Nanobody design against UPF0215 protein ENV36_03595

This site on UPF0215 protein ENV36_03595, from a Candidatus Bathyarchaeota archaeon, posed a problem of mixed chemistry. Hydrophobic side chains lay among amides, charges and exposed loop backbone, so a binder had to cover the greasy patches without stranding polar groups. All structures and effects described here were computed by structure prediction rather than measured.

Target sequence: MFFQRMLQLAAYLKKLQEKLNIESIISIGVDDGKIPPKNLIQRKALLTAVKLKGFSIDNVFLTEITVDGLDATTALIKLLKGKIFDLIFLSGVSFAGFNLIDVKELFNALNKPVIIVADEKPDNLAVKKALKLHFKDWVKRWRIVKKLGRLYRVKIGLYKNPLYFEVSGIHHRKARELIRAFSLFSKAPEPVRIARIIARGLSDY

Starting nanobody sequence: DVQLQASGGGSVQAGGSLRLSCVASQNILRFNNMGWYRQVPGSQRERVALIGKVWTYYAGSVEGRFTISRDNAKNSIYLQMNNLKPEDSAVYYCRAESEDDYWGQGTQVTVSS

Predicted complex (target, then binder):
Amino acid sequence: MFFQRMLQLAAYLKKLQEKLNIESIISIGVDDGKIPPKNLIQRKALLTAVKLKGFSIDNVFLTEITVDGLDATTALIKLLKGKIFDLIFLSGVSFAGFNLIDVKELFNALNKPVIIVADEKPDNLAVKKALKLHFKDWVKRWRIVKKLGRLYRVKIGLYKNPLYFEVSGIHHRKARELIRAFSLFSKAPEPVRIARIIARGLSDY
Amino acid sequence: DVQLQASGGGSVQAGGSLRLSCVASQNILRFNNMGWYRQVPGSQRERVALIGKVWTYYAGSVEGRFTISRDNAKNSIYLQMNNLKPEDSAVYYCRAESEDDYWGQGTQVTVSS
């Protein structure tokens, strides 16, 4: 019973990866590093973009962003402009605390679809409350959150809880296929999983 | 060194259809994406439709009415434009993206009431 379901899922995944010609897809996975201690004068965290050809790491791009700043969108655009790739996977939109990536601006600048993934359902009311408590410019930050479109779900393998996702520049049905095809060792797509490992591994505080 | 030849424009009454073609001088598989933009005199070019390796994008104003497609064997992309409206009147440009941007010469689409 359980073994038969595992075989059926593996066969489905293999067929999906073949249908997509996944080895020819160049993806970018984005995640941030550990947040440094508050006792630093200017707190910066790593922003990591990992380029995969299929499942092979082709390149790693690194920059720094300001903890709770507003420079993550511009930093990511500068890091990726002119690079050859097909799509971007983001680990949420909150990087280095509340340094929010404006996904519509990212799509408009790069002309590449963006798929935003999260392990847990976003709680936008809690995000709004936190922004109001901690930031004088909370209205500007909240506008970025409000630009996010409809929230979708996708079941990954045998995991109990779904992965949540949002899209910019791509239909959600195609994004669901891509998420499933790229999710091998966790609910997260491999580009994001690898970006997190690299970003956190290089964050030594 | 990349040339894009756009064709298929013309005049049509509202509700009509046109099909635009764009032929590349090189294998279109080398491009990150291709697409169609349009421009009305006095305005900036606006993005109409894009086609990538595994995805398509449409501007909200044309979604459901326009369909972008690709024929790799003919090194071509197409824009099928249905239920045309006067506000669709513009010069339509083909674009191919790689390390550089390549643009076609444009083809005029005129939709009358």

Numbering is sequential along each chain and follows no antibody scheme. All substitutions were in the nanobody, and each step was compared with the current lead, initially the starting design.

Step 1. W55L and Y57I changed CDR2, where W55 had hydrogen-bonded to the target's D86 backbone and rested on P113 and I170, and Y57 had covered target F107 and G169. Predicted affinity was far lower. The model could not place the variant reliably; branched aliphatic groups may have been poor replacements for one or both flat rings.

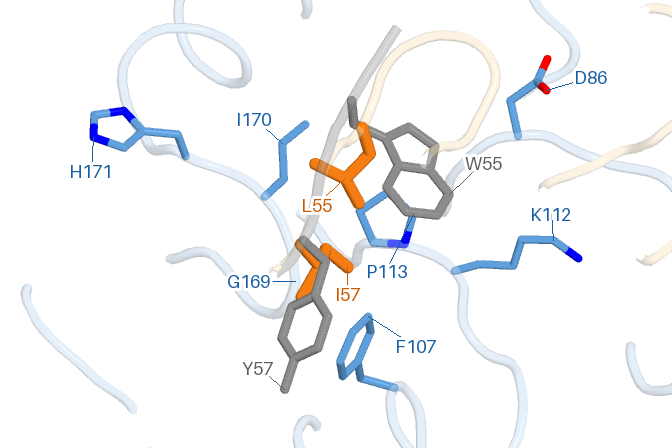
W55L and Y57I overlaid on the earlier pose near target D86, F107, P113, G169 and I170, with old side chains gray, new ones orange and target residues blue. These views use one predicted model apiece and draw its polar contacts as dashes; the description keeps to bonds found in a majority of the models.

Step 2. L50S in CDR2 was paired with R95Y in CDR3. L50 had lain against target N111, which R95 only grazed. The pair was predicted to destabilize the complex greatly. No dependable pose emerged, though serine plausibly left a gap beside N111.

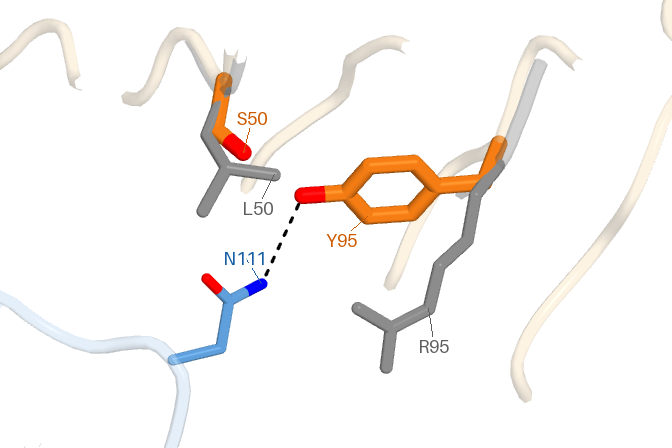
L50S and R95Y beside target N111.

Step 3. N32D altered a CDR1 contact with target I84, and Y57K replaced the ring over F107 and G169. The variant was expected to be a weaker binder. D32 still met I84, but the pose shifted and K57 lay against N111. Despite some new contacts elsewhere, framework R47 lost its hold on target F107, N108 and N111, which probably contributed.

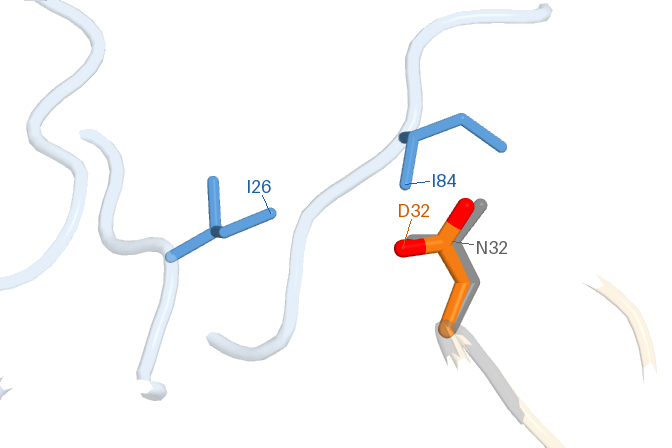
N32D near target I26 and I84, with the old binder overlaid on the new pose.

Step 4. L50M changed the leucine against target N111, while E97R reversed a CDR3 charge that had formed a salt bridge with target K112. The model rated this variant much less likely to bind. Its placement was uncertain, but repulsion between arginine and K112 was a possible cause.

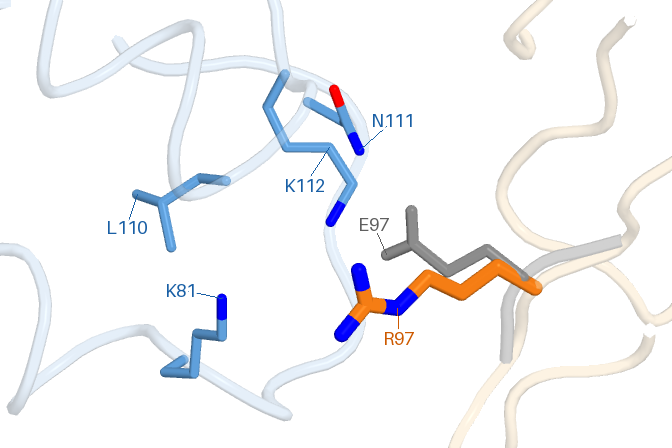
E97R overlaid on the earlier pose near target K81, L110, N111 and K112.

Step 5. V54E replaced a CDR2 valine nestled against target I25 and L178, and Y57F removed the hydroxyl from the ring over F107. Binding was predicted to be far weaker, with no trustworthy pose. Burying a carboxylate among hydrocarbons is costly, making V54E the likelier culprit, although the hydroxyl may also have mattered.

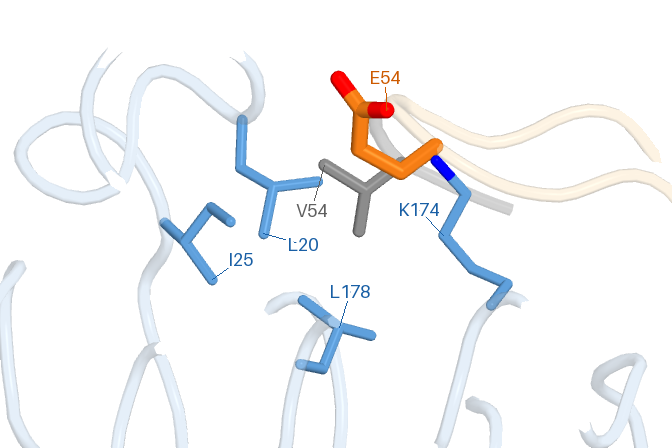
V54E among target L20, I25, K174 and L178.

Step 6. N33R lengthened a CDR1 residue that had brushed target N111 and K112, and Y57P removed the ring from F107 and G169. Predicted affinity fell sharply, and no binding mode was well supported. Arginine may have repelled K112, or proline may have distorted the CDR2 backbone.

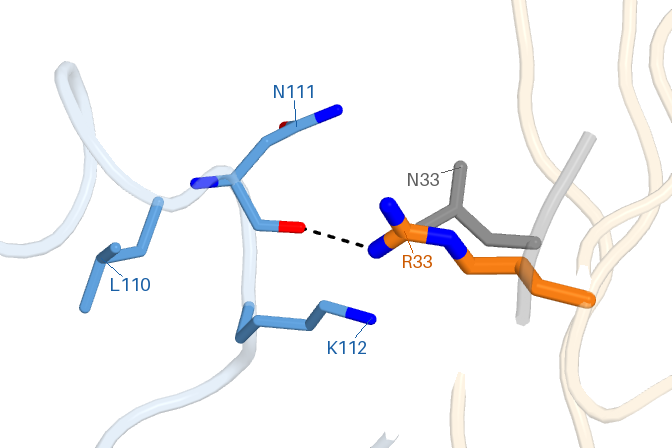
N33R beside target L110, N111 and K112.

Step 7. L50H changed the contact with target N111, and E99V changed a CDR3 contact with target I84. This design was expected to be a much weaker binder. V99 still reached I84, whereas H50 only skimmed N111. A rigid, polar ring perhaps fitted less well than leucine, though that small contact change hardly explained so large a loss.

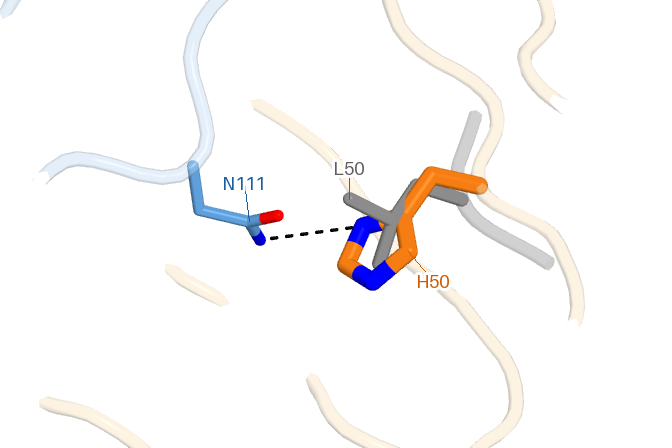
L50H beside target N111.

Step 8. L50F and R95F put aromatic rings at positions that had touched target N111 firmly and faintly, respectively. They were predicted to destabilize the complex severely. The pose was unresolved; added bulk may have crowded N111 or disturbed the nanobody's own packing.

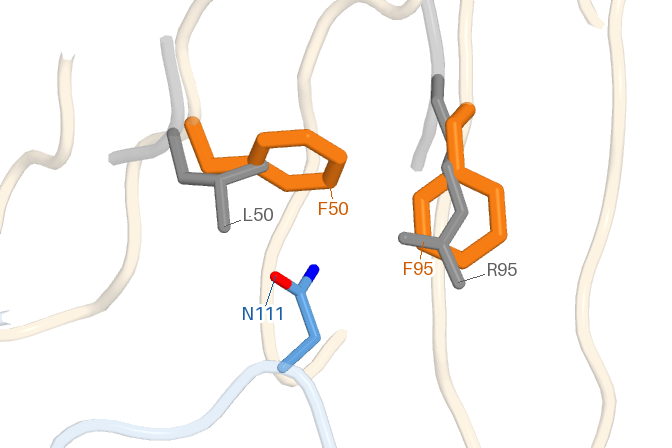
L50F and R95F beside target N111.

Step 9. N32K replaced the asparagine against target I84, and R95K kept a positive charge at the edge of N111. Predicted affinity was lower. K95 remained marginal, while K32 hydrogen-bonded to the target's G82 and K83 backbone and touched I84 and K112. These added contacts did not explain the decline, though proximity to positive K112 might have.

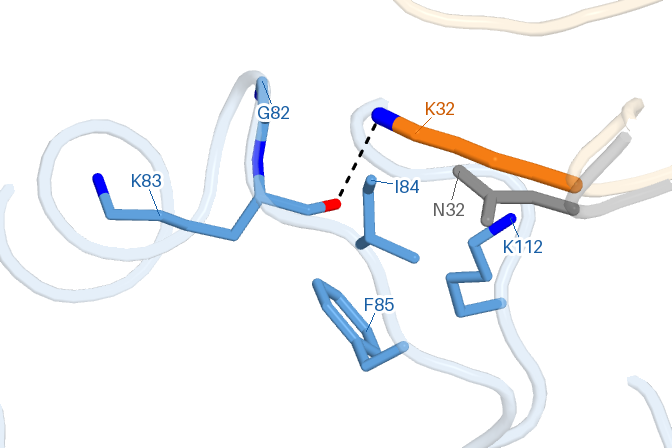
N32K near target G82, K83, I84 and K112.

Step 10. Y57M exchanged the ring over target F107 and G169 for a flexible chain, and E97L removed the salt-bridge partner of K112. By the model, binding became far less likely. No reliable pose was found; losing the ring or putting hydrocarbon beside a charge could each have contributed.

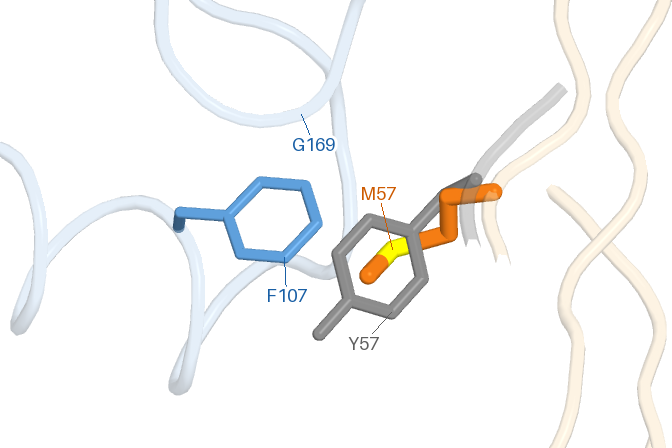
Y57M near target F107 and G169.

Step 11. N32F enlarged the residue against target I84. K53Q neutralized a CDR2 lysine that had formed a salt bridge with target D86 and a hydrogen bond to the S24 backbone. The variant was predicted to bind more weakly. F32 touched I26 and I84, and Q53 hydrogen-bonded to S24 but left D86. Lost contact with D86 or excess bulk at 32 may have been responsible.

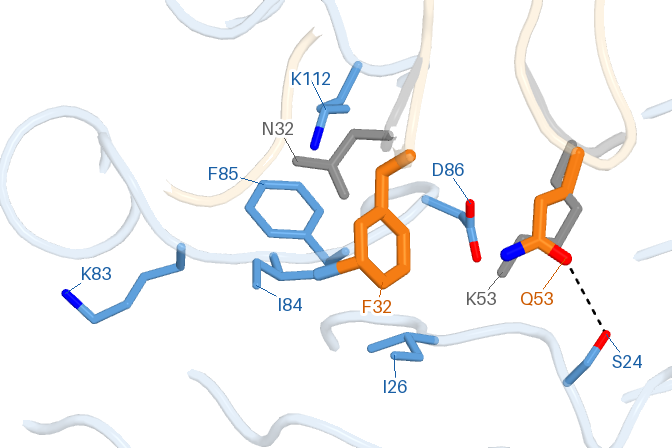
N32F and K53Q near target S24, I26, I84 and D86.

Step 12. W55N shrank the residue that had met target P113, I170 and the D86 backbone, and E97Q neutralized the partner of K112. The pair was predicted to stabilize the complex, and the variant became the current lead. N55 retained P113 and I170 and hydrogen-bonded to the G169 backbone instead, while Q97 lightly touched L110, N111 and K112. Binder N32, L50 and K53 gained contacts with target F85, F107 and I25, respectively, although K53 lost its salt bridge. Closer seating may have outweighed the lost charge pairs.

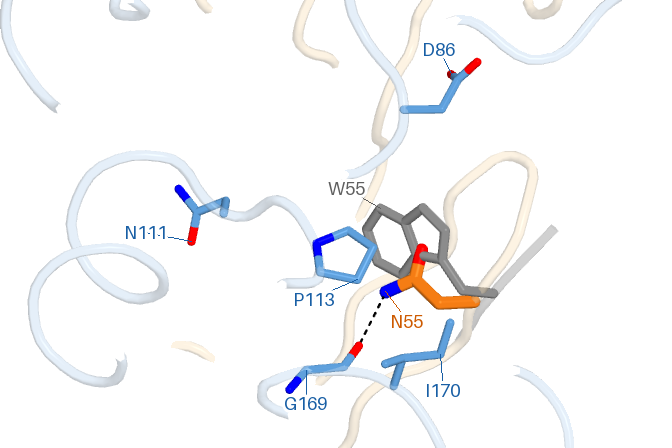
W55N near target D86, P113, G169 and I170.

Step 13. S98L and E99Q changed neighboring CDR3 residues, of which S98 had grazed target I84 and E99 had rested on it. Predicted affinity was essentially unchanged, so the current lead stayed. Both new residues contacted I84, and Q97 hydrogen-bonded to the target's L110 backbone, but N32 left F85. Gains and losses may have cancelled.

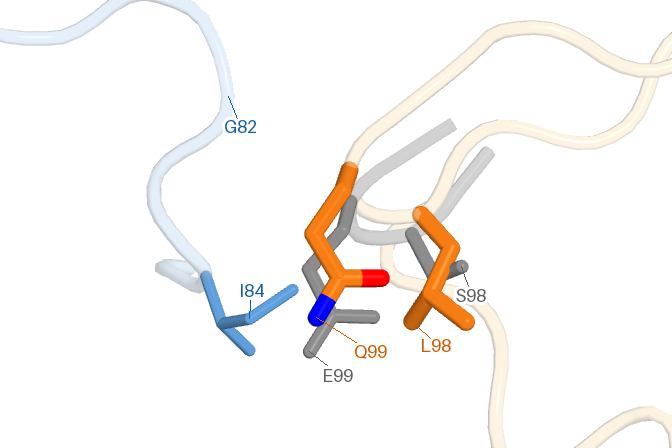
S98L and E99Q near target G82 and I84.

Step 14. R30S and N33T changed CDR1, where R30 had lacked any consistent target contact and N33 now hydrogen-bonded to the target's N111 backbone. The variant was expected to be a stronger binder, and both substitutions were carried forward. T33 hydrogen-bonded to K112 and Q97 to N111, while N32 lost F85. S30 made no lasting contact, so the rearranged hydrogen bonds were the likelier explanation, though neither substitution was tested alone.

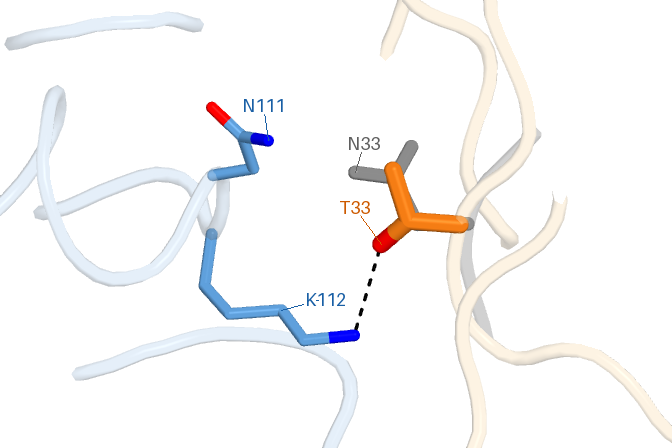
N33T beside target N111 and K112.

Step 15. N32T replaced an asparagine that by then hydrogen-bonded to target D86, and S98A removed a hydroxyl just touching G82. The design was predicted to bind more tightly and became the current lead. T32 lay against I84 and hydrogen-bonded to K112, A98 brushed G82 and I84, and Q97 added a bond to the L110 backbone. Threonine's methyl and hydroxyl probably suited this half-greasy, half-charged spot.

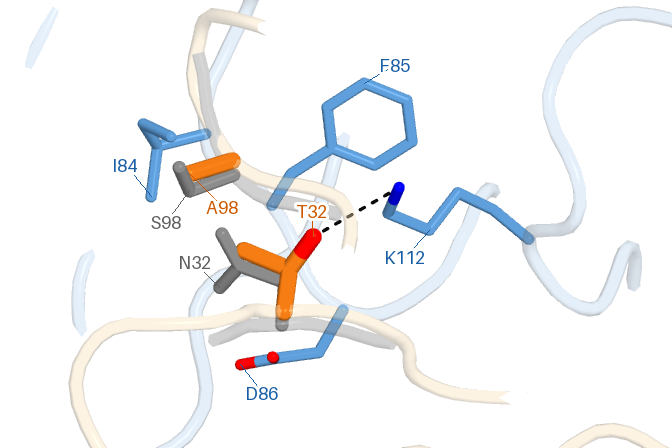
N32T and S98A near target I84, F85, D86 and K112.

Step 16. T33S trimmed the residue bonded to target K112, and N55F replaced the amide that had met P113, I170 and the G169 backbone. Predicted affinity dropped, and neither substitution was kept. F55 retained P113 and I170, but the hydrogen bonds from both positions disappeared, as did the one from Q97 to N111. These losses apparently outweighed a restored salt bridge between K53 and target D86.

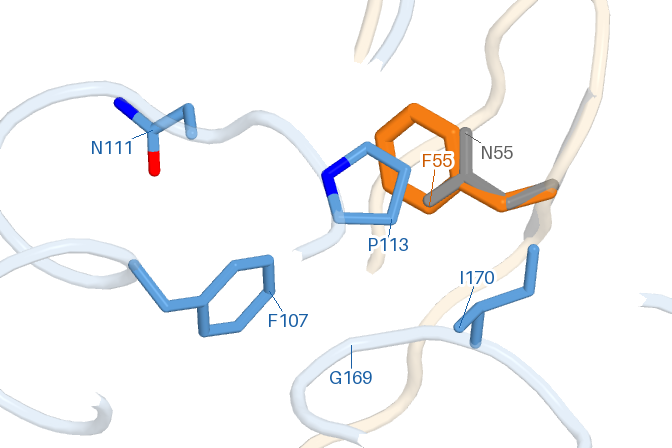
N55F near target F107, P113, G169 and I170.

The best design came from step 15 and carried R30S, N32T, N33T, W55N, E97Q and S98A. It had a confidently modelled interface and was predicted to bind far more tightly than the start.

Final nanobody sequence: DVQLQASGGGSVQAGGSLRLSCVASQNILSFTTMGWYRQVPGSQRERVALIGKVNTYYAGSVEGRFTISRDNAKNSIYLQMNNLKPEDSAVYYCRAQAEDDYWGQGTQVTVSS

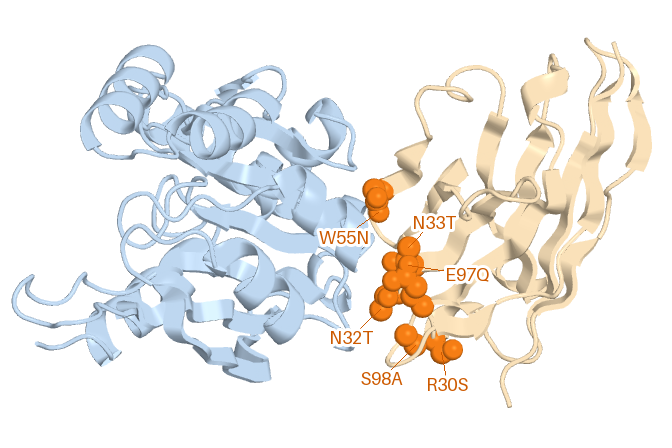
The final complex, with the target pale blue, the binder pale orange and side chains differing from the start as orange spheres.

The predictions favored compact, neutral polar side chains along the target's loops: threonines at binder positions 32 and 33 for K112, asparagine at 55 for the G169 backbone, and glutamine at 97 for N111 and the L110 backbone. Framework Y37 and R47, never varied, also hydrogen-bonded to N111. Binder L50 and Y57 covered target F107, V54 covered I25 and L178, and K53 reached S24, I25 and D86. Positions 98 and 99 showed some tolerance near I84.

Every variant replacing L50 or Y57 was predicted to bind more weakly. The predictions also argued against an acid at 54, positive charge near target K112, and phenylalanine at 32 or 55. Because substitutions always came in pairs, these single-position preferences remained inferences. Overall, the model favored keeping the hydrophobic contacts and surrounding them with well-placed hydrogen bonds, even at the expense of salt bridges.